Antibody variants against the YcgL domain-containing protein H4J39_18090

Target, the YcgL domain-containing protein H4J39_18090 from Gammaproteobacteria: MLCTIYKSTKKAQTYLFVKHRNDFSAVPAPLMLIFGTPSLVTVMSLANKKKLALADIEKVKANLNEQGFYLQLPPPVENLLDQHKEEMKLKNNKED

Starting antibody Fv, with its heavy chain (HC) and light chain (LC) each numbered sequentially: VH: QVQLQESGPGLVKPSQTLSLTCSFSGFSLTTPRIGVGWIRQPSGKGLEWLAYILSSGSERYNPSLKSRLTISKDTSKNQVSLKITSVTAADTAVYFCARVRHKAADYWGQGTLVTVSS VL: DIQMTQSTSSLSASVGDRVTITCRASQRVGINLAWYQQKPGKAVKLLIYYAQLLRSGVPSRFSGSGSGTDYTLTISSLQQEDFATYFCQQYERTPWTFGQGTKLEIK

Here is the predicted structure of the unmutated complex.
């Protein structure tokens, strides 16, 4: 399975995967307005990929097959804040 | 004009198989990225998603019920069917079929009541 | 499973009021959230999909927001036909799950 990956020009760390280059017909028009002008990142084959930075290649494949696109959002900021808060608690009486 | 209509037996005895049919018009399962799914609502309770089938043939089931559910489509008849085996009183509900587009249920039937009773 | 919680089961309001209905997911669902309207004797209506996209034909007084775990449906000026039960639904992860509903009643 081939896919084409675009980066949002309006939303940081937001990526849109479609099946075919320049084919956004499966994406709701209002969502494309929010995403902004797509900026091409790459074209790749998912058939031979086992390890992606994307974490879940099977989810990407399923969304491409079921709805014709996949939208990747930025990582949750709360995970970084939660890790920082846990580190501060472990250092005892933190921040006073 | 997208329309969906459920049909079913109304009354089913415990341990039997419940068969439901969704007949629809205004769209076809030859269209990519469209599907039909089944949702139920027990009296005075929330909605529970059961299964959907896509135009691609992909099937998804609620894992808690998967062993009892079978969804199938007949594209030429514009029909989608759901079977639920080994029914109990807990399966008494209003059953809805709905078109799935963009993963949301964008058109619903009016629902059909199925009662499981001795 | 992702649990969807609508903390308010019933809400009373008057025509013209601004009404906010909330929905919380037990895990992140991103934009994969829909809002539905249910009235007795009528087919369920999709109002909002992808958390904030208004379905064609739905009045512009309806809006949705949220992108993590906390979501809202807002009716900017309540009309008589808006008295109904409202459900959120996530479709980030199977099984797709619904909130228990918020019944909006006339005051």
């Amino acid at each position: 399975m081939l896919c084409t990956i675009y980066k949002s020009t309006k939303k940081a760390q937001t990526y849109l995967f479609v099946k075919h280059r320049n084919d956004f017909s499966a994406v709701p028009a209002p969502l494309m307005l929010i995403f902004g002008t797509p900026s091409l990142v790459t074209v790749m084959s998912l058939a031979n990929k086992k390890k992606l930075a994307l974490a879940d290649i099977e989810k990407v494949k399923a969304n491409l097959n079921e709805q014709g696109f996949y939208l990747q959002l930025p990582p949750p900021v709360e995970n970084l804040l939660d890790q920082h808060k846990e580190e501060m608690k472990l250092k005892n009486n933190k921040e006073d | 004009q997208v329309q969906l209509q459920e049909s079913g037996p109304g009354l089913v005895k415990p341990s039997q198989t419940l068969s439901l049919t969704c007949s629809f018009s205004g769209f076809s399962l030859t269209t990519p990225r469209i599907g039909v799914g089944w949702i139920r609502q027990p009296s005075g309770k929330g909605l529970e998603w059961l299964a959907y089938i896509l135009s691609s043939g992909s099937e998804r089931y609620n894992p808690s019920l998967k062993s009892r559910l079978t969804i199938s489509k007949d594209t030429s008849k514009n029909q989608v069917s759901l079977k639920i085996t080994s029914v109990t009183a807990a399966d008494t509900a209003v059953y809805f079929c709905a078109r799935v587009r963009h993963k949301a249920a964008d058109y619903w039937g009016q629902g059909t009541l199925v009662t499981v009773s001795s | 499973d992702i649990q969807m919680t609508q903390s308010t089961s019933s809400l009373s309001a008057s025509v013209g009021d601004r009404v906010t209905i909330t929905c919380r997911a037990s895990q992140r669902v991103g934009i994969n959230l829909a809002w539905y309207q249910q009235k007795p004797g009528k087919a369920v209506k999709l109002l909002i999909y992808y958390a904030q996209l208004l379905r064609s034909g739905v009045p512009s007084r309806f809006s949705g927001s949220g992108s993590g775990t906390d979501y809202t449906l807002t009716i900017s000026s309540l009309q008589q036909e808006d008295f109904a039960t409202y459900f959120c639904q996530q479709y980030e992860r199977t099984p797709w799950t619904f909130g228990q509903g918020t019944k909006l009643e006339i005051k």

Every structure and outcome described here is a computed prediction, and none has been measured.

Q: With the starting design as the reference, what does HC R33G/R60N do?

A: Computed binding goes down sharply. In the reference, HC R33 in CDR-H1 rests against target A26 and Q67, and HC R60 in CDR-H2 forms a salt bridge with target E66. The variant cannot be placed reliably on the target. Lost packing, lost charge pairing or both could be responsible.

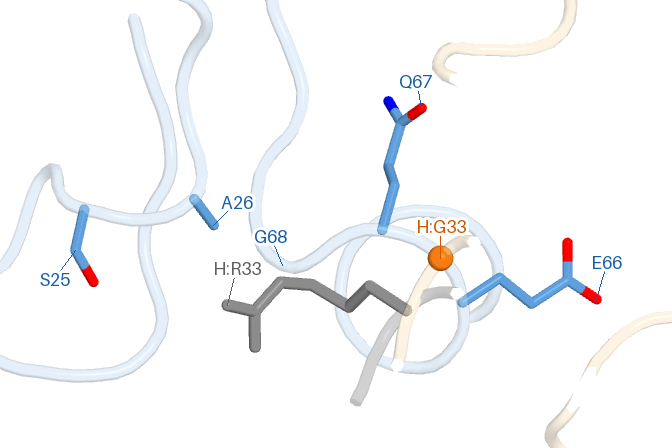
HC R33G, with the old side chain in gray, the new one in orange, and target S25, A26, E66, Q67 and G68 in blue. In every panel, a dashed line is a polar contact in that particular model; the description keeps to bonds found in a majority of the models.

Q: How does LC I31V, in CDR-L1, compare?

A: It ranks far lower. LC I31 lies against target L31 and L71, and with valine there the binding mode becomes uncertain. Valine is just one carbon smaller, so this hydrophobic patch may need the full reach of isoleucine.

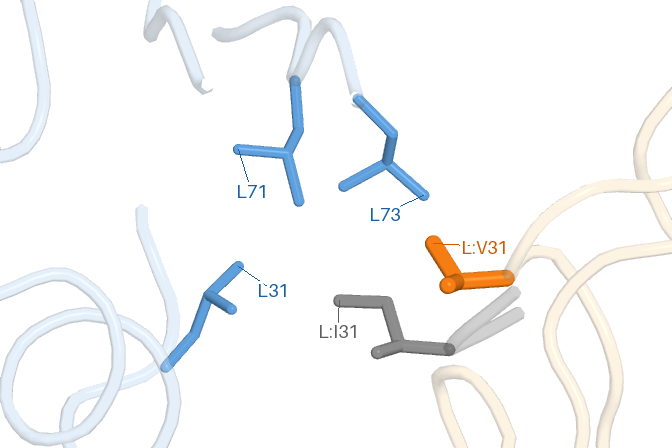
LC I31V beside target L31, L71 and L73.

Q: What follows from HC K103Y/LC Y50P?

A: The pair is expected to reduce affinity greatly. HC K103 in CDR-H3 hydrogen bonds to target N63 and touches Q67. LC Y50 in CDR-L2 meets target P28 and F69 and hydrogen bonds to Q67. No dependable complex emerges for the variant. Tyrosine lacks lysine's charge, and proline has neither an aromatic ring nor a hydroxyl, so either edit could do the damage.

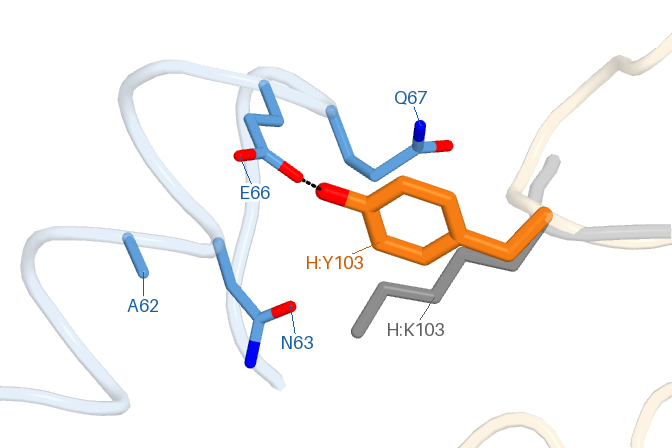
HC K103Y with target A62, N63, E66 and Q67.

Q: Where does LC G30D/Q52F rank?

A: About level with the reference, which stays. In CDR-L1, LC D30 settles against target L73, which glycine only grazed. In CDR-L2, LC F52 gives up the glutamine's contact with target I34. HC R33 and LC R28 gain hydrogen bonds to the backbone of target Q67 and P74, respectively. These gains and losses may cancel, or may all be minor.

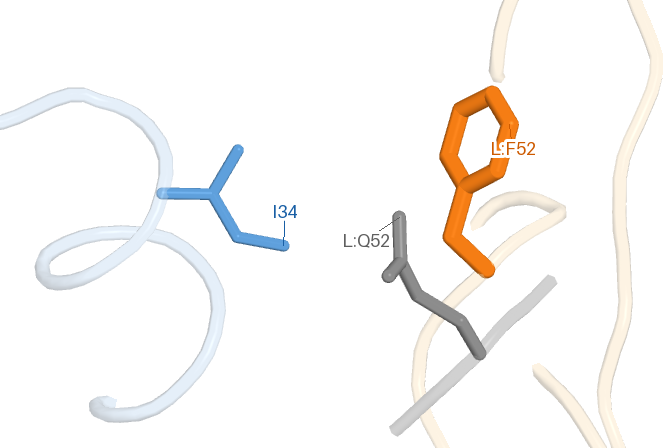
LC Q52F near target I34.

Q: What happens with HC H102L, in CDR-H3?

A: Computed binding goes down. HC H102 sits against target P28, while the leucine variant has no trustworthy placement. A flat ring may suit the face of that proline better than a branched chain does.

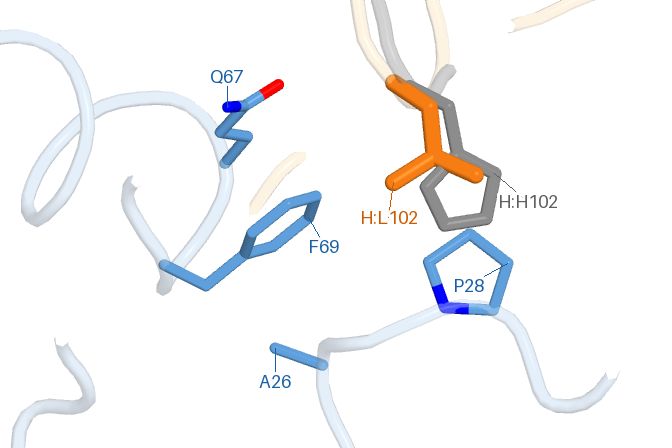
HC H102L laid onto the reference pose, with target A26, P28, Q67 and F69.

Q: How does HC R33Y fare?

A: It ranks higher and becomes the reference. Tyrosine keeps the arginine's contacts with target A26 and Q67, extends over target K19, N65, E66 and G68, and hydrogen bonds to K19. Its broad ring probably fits this helix end and the nearby loops better, and it avoids placing a positive charge near the target's lysine.

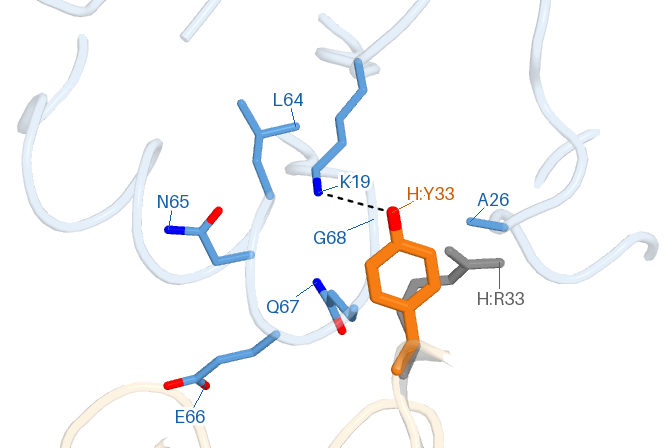
HC R33Y among target K19, A26 and L64 through G68.

Q: What is the effect of HC S58T/LC R93N?

A: Computed binding goes up, and both edits join the reference. Neither old residue holds a steady contact. HC T58 in CDR-H2 now brushes target E66, and LC N93 in CDR-L3 brushes target K59, while a salt bridge from HC K103 to target E66 disappears. Removing an arginine near target K59 might ease repulsion, but neither edit can be credited alone.

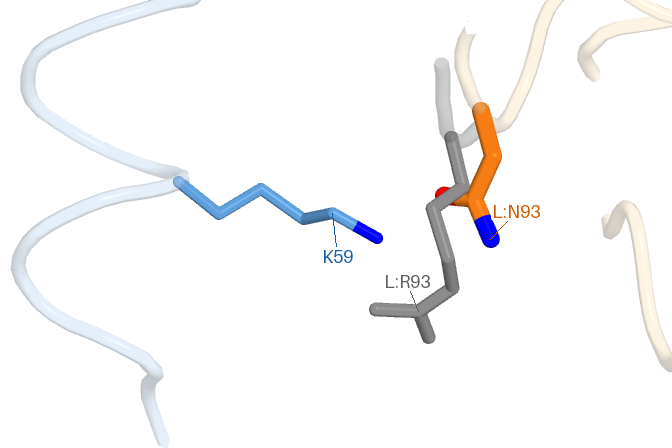
LC R93N near target K59.

Q: What does HC Y52F, in CDR-H2, do?

A: The ranking hardly moves, and the edit is not kept. Without the hydroxyl, the hydrogen bond to target E66 is lost and the ring makes no lasting contact. HC K103 regains its salt bridge with target E66, which may compensate.

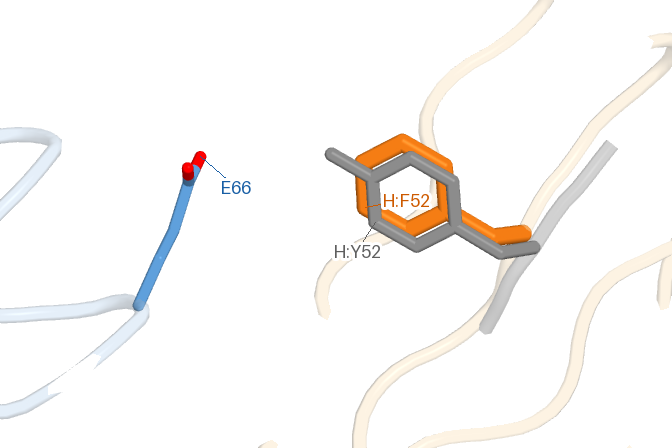
HC Y52F beside target E66.

Q: How does the framework edit LC Y49R compare?

A: It is expected to reduce affinity. LC Y49 leans on target P28, whereas arginine finds no stable partner. Neighbouring LC Y50 loses its hydrogen bond to target Q67 and its contact with F69, touching target L31 instead. A new hydrogen bond from HC H102 to the backbone of target A26 does not make up the difference. LC Y49 may both cover the proline and position its neighbour.

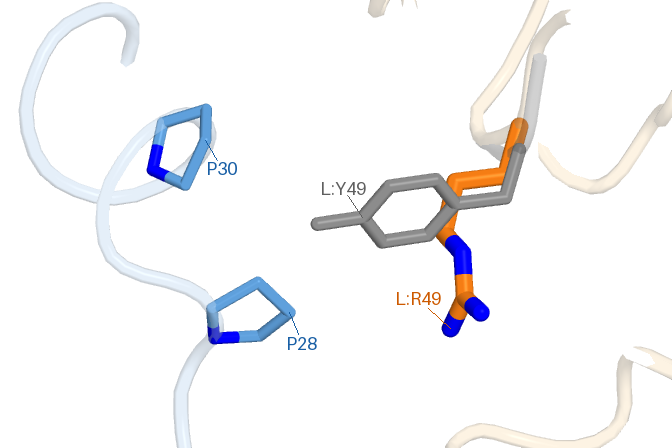
LC Y49R with target P28 and P30.

Q: What comes of HC Y33G/L54R?

A: The variant ranks far lower. HC G33 only skims target E66, abandoning the tyrosine's wide footprint and its bond to target K19. In CDR-H2, HC R54 keeps the leucine's contact with target E66 and adds a salt bridge and a hydrogen bond to its backbone. The antibody also shifts on the target. Losing the ring plausibly outweighs the new bonds, though the arginine could contribute to the shift.

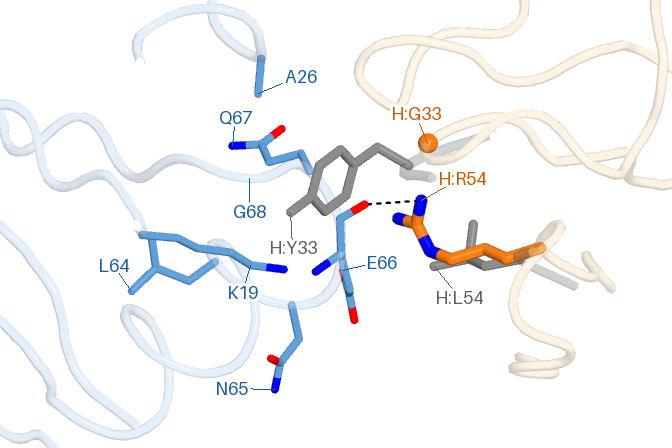
HC Y33G/L54R with target K19, A26 and L64 through G68.

Q: Where does HC T58F rank?

A: About the same, so threonine stays. Phenylalanine lies against target E66, which threonine scarcely reaches. A nonpolar ring presumably gains little from meeting a charged glutamate.

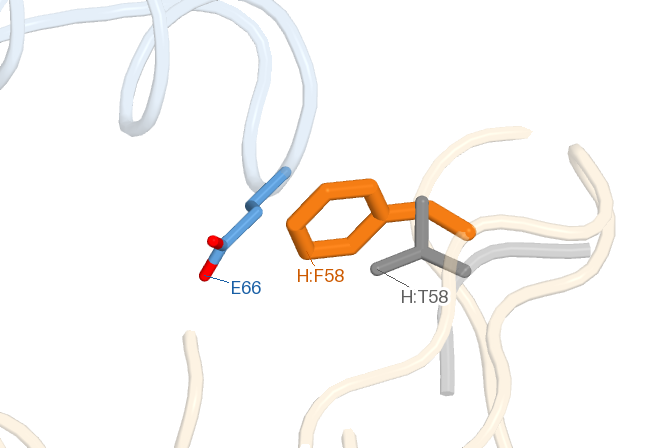
HC T58F beside target E66.

Q: What happens with LC Y50R/L53N, both in CDR-L2?

A: Computed binding goes down steeply. In the reference, LC Y50 engages target P28, F69 and Q67, and LC L53 covers target P30 and L31. The variant's placement is too uncertain to assign contacts. Charged and polar replacements probably suit this largely hydrophobic surface poorly, though their separate effects are unknown.

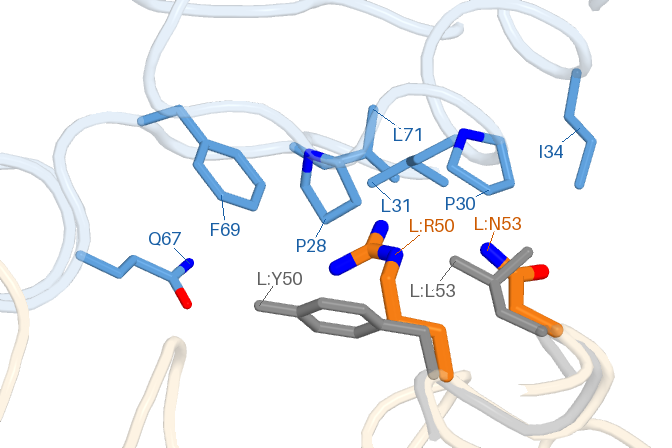
LC Y50R/L53N laid onto the reference pose, with target P28, P30, L31, I34, Q67, F69 and L71.

Q: How does HC Y33A fare?

A: It ranks lower. Alanine still touches target Q67 but loses target A26, N65, E66 and G68 and the hydrogen bond to K19. HC K103 again pairs with target E66, without rescuing the result. This single edit supports the inference that the tyrosine's size and hydroxyl make it valuable here.

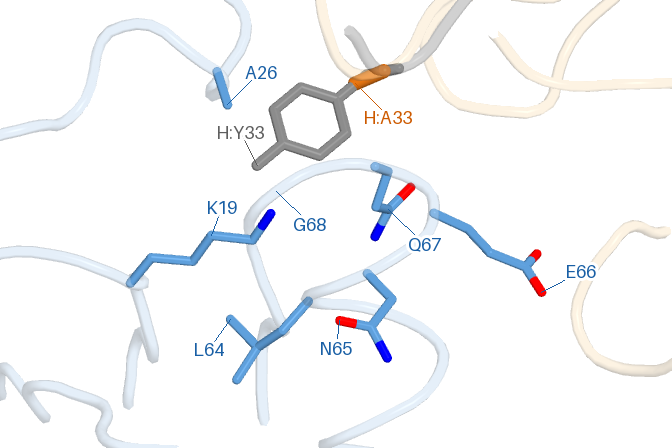
HC Y33A among target K19, A26 and L64 through G68.

Q: What is the effect of LC Y91S, in CDR-L3?

A: It is expected to enhance affinity, and the variant becomes the reference. Neither tyrosine nor serine makes a steady target contact here, so direct contacts do not explain the gain. LC L53 now also reaches target P28, which may reflect a small adjustment of the surrounding loops.

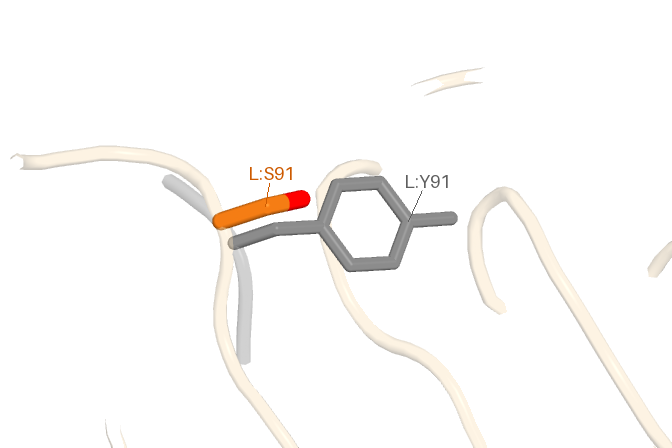
LC Y91S, with no target residue close enough to be drawn.

Q: What does LC L53I do?

A: Computed binding is essentially unchanged, and leucine stays. Isoleucine holds on to target P30 and L31 but loses P28. Either hydrophobic shape seems acceptable, which also suggests that the P28 contact alone does not explain the benefit of LC Y91S.

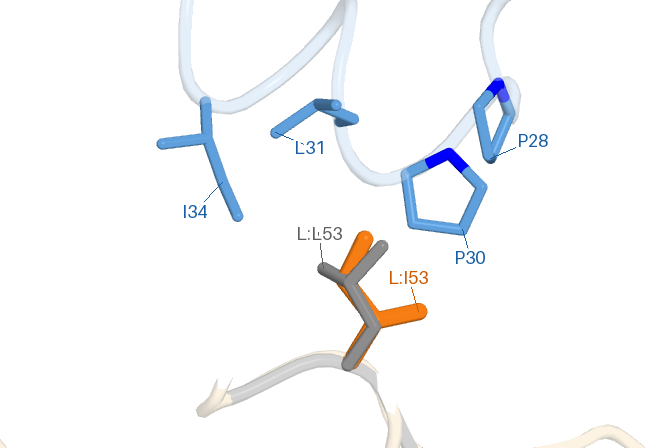
LC L53I with target P28, P30, L31 and I34.

Q: How does LC G30D compare on its own?

A: It ranks about level and is not carried forward. Aspartate again turns a glancing touch on target L73 into a firmer contact, and LC R28 again bonds to the backbone of target P74. However, LC N93 loses a hydrogen bond it makes to target K59 in the reference, so the changes may offset each other.

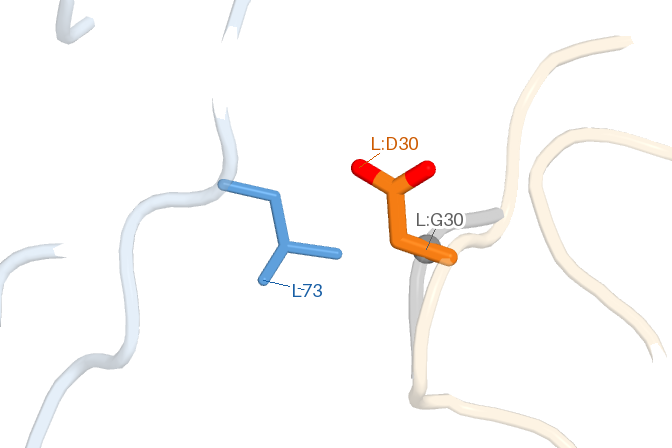
LC G30D beside target L73.

The best design carries HC R33Y/S58T and LC Y91S/R93N. It ranks far higher than the start, and its interface is predicted with confidence.

Its sequence: VH: QVQLQESGPGLVKPSQTLSLTCSFSGFSLTTPYIGVGWIRQPSGKGLEWLAYILSSGTERYNPSLKSRLTISKDTSKNQVSLKITSVTAADTAVYFCARVRHKAADYWGQGTLVTVSS VL: DIQMTQSTSSLSASVGDRVTITCRASQRVGINLAWYQQKPGKAVKLLIYYAQLLRSGVPSRFSGSGSGTDYTLTISSLQQEDFATYFCQQSENTPWTFGQGTKLEIK

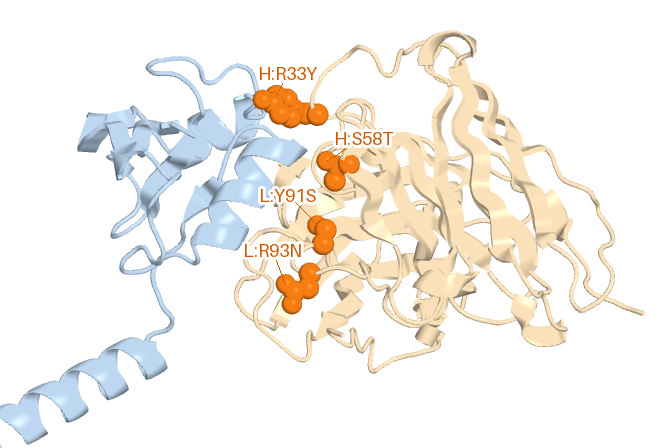
The whole final complex, with the target in pale blue, the antibody in pale orange and the side chains that differ from the start as orange spheres.

The predictions favor a binder that covers two neighbouring surfaces. On the polar one, they favor tyrosine at HC 33, spanning target A26 and N65 through G68 and bonding to target K19. HC Y52, L54 and R60 surround target E66, although the HC Y52 hydroxyl appears dispensable. HC K103 bonds to target N63, while acidic LC E92 and neutral LC N93 meet target K59.

On the hydrophobic surface, they favor rings at HC H102, LC Y49 and LC Y50 around target P28, leucine or isoleucine at LC 53 against target P30 and L31, and isoleucine at LC 31 against target L71. Serine is preferred to tyrosine at LC 91, apparently for indirect reasons.

They disfavor shrinking HC Y33 or LC I31, replacing the rings around target P28, and bringing charged or polar side chains onto that patch. Extra contact from HC F58 or LC D30 brings no predicted gain in affinity.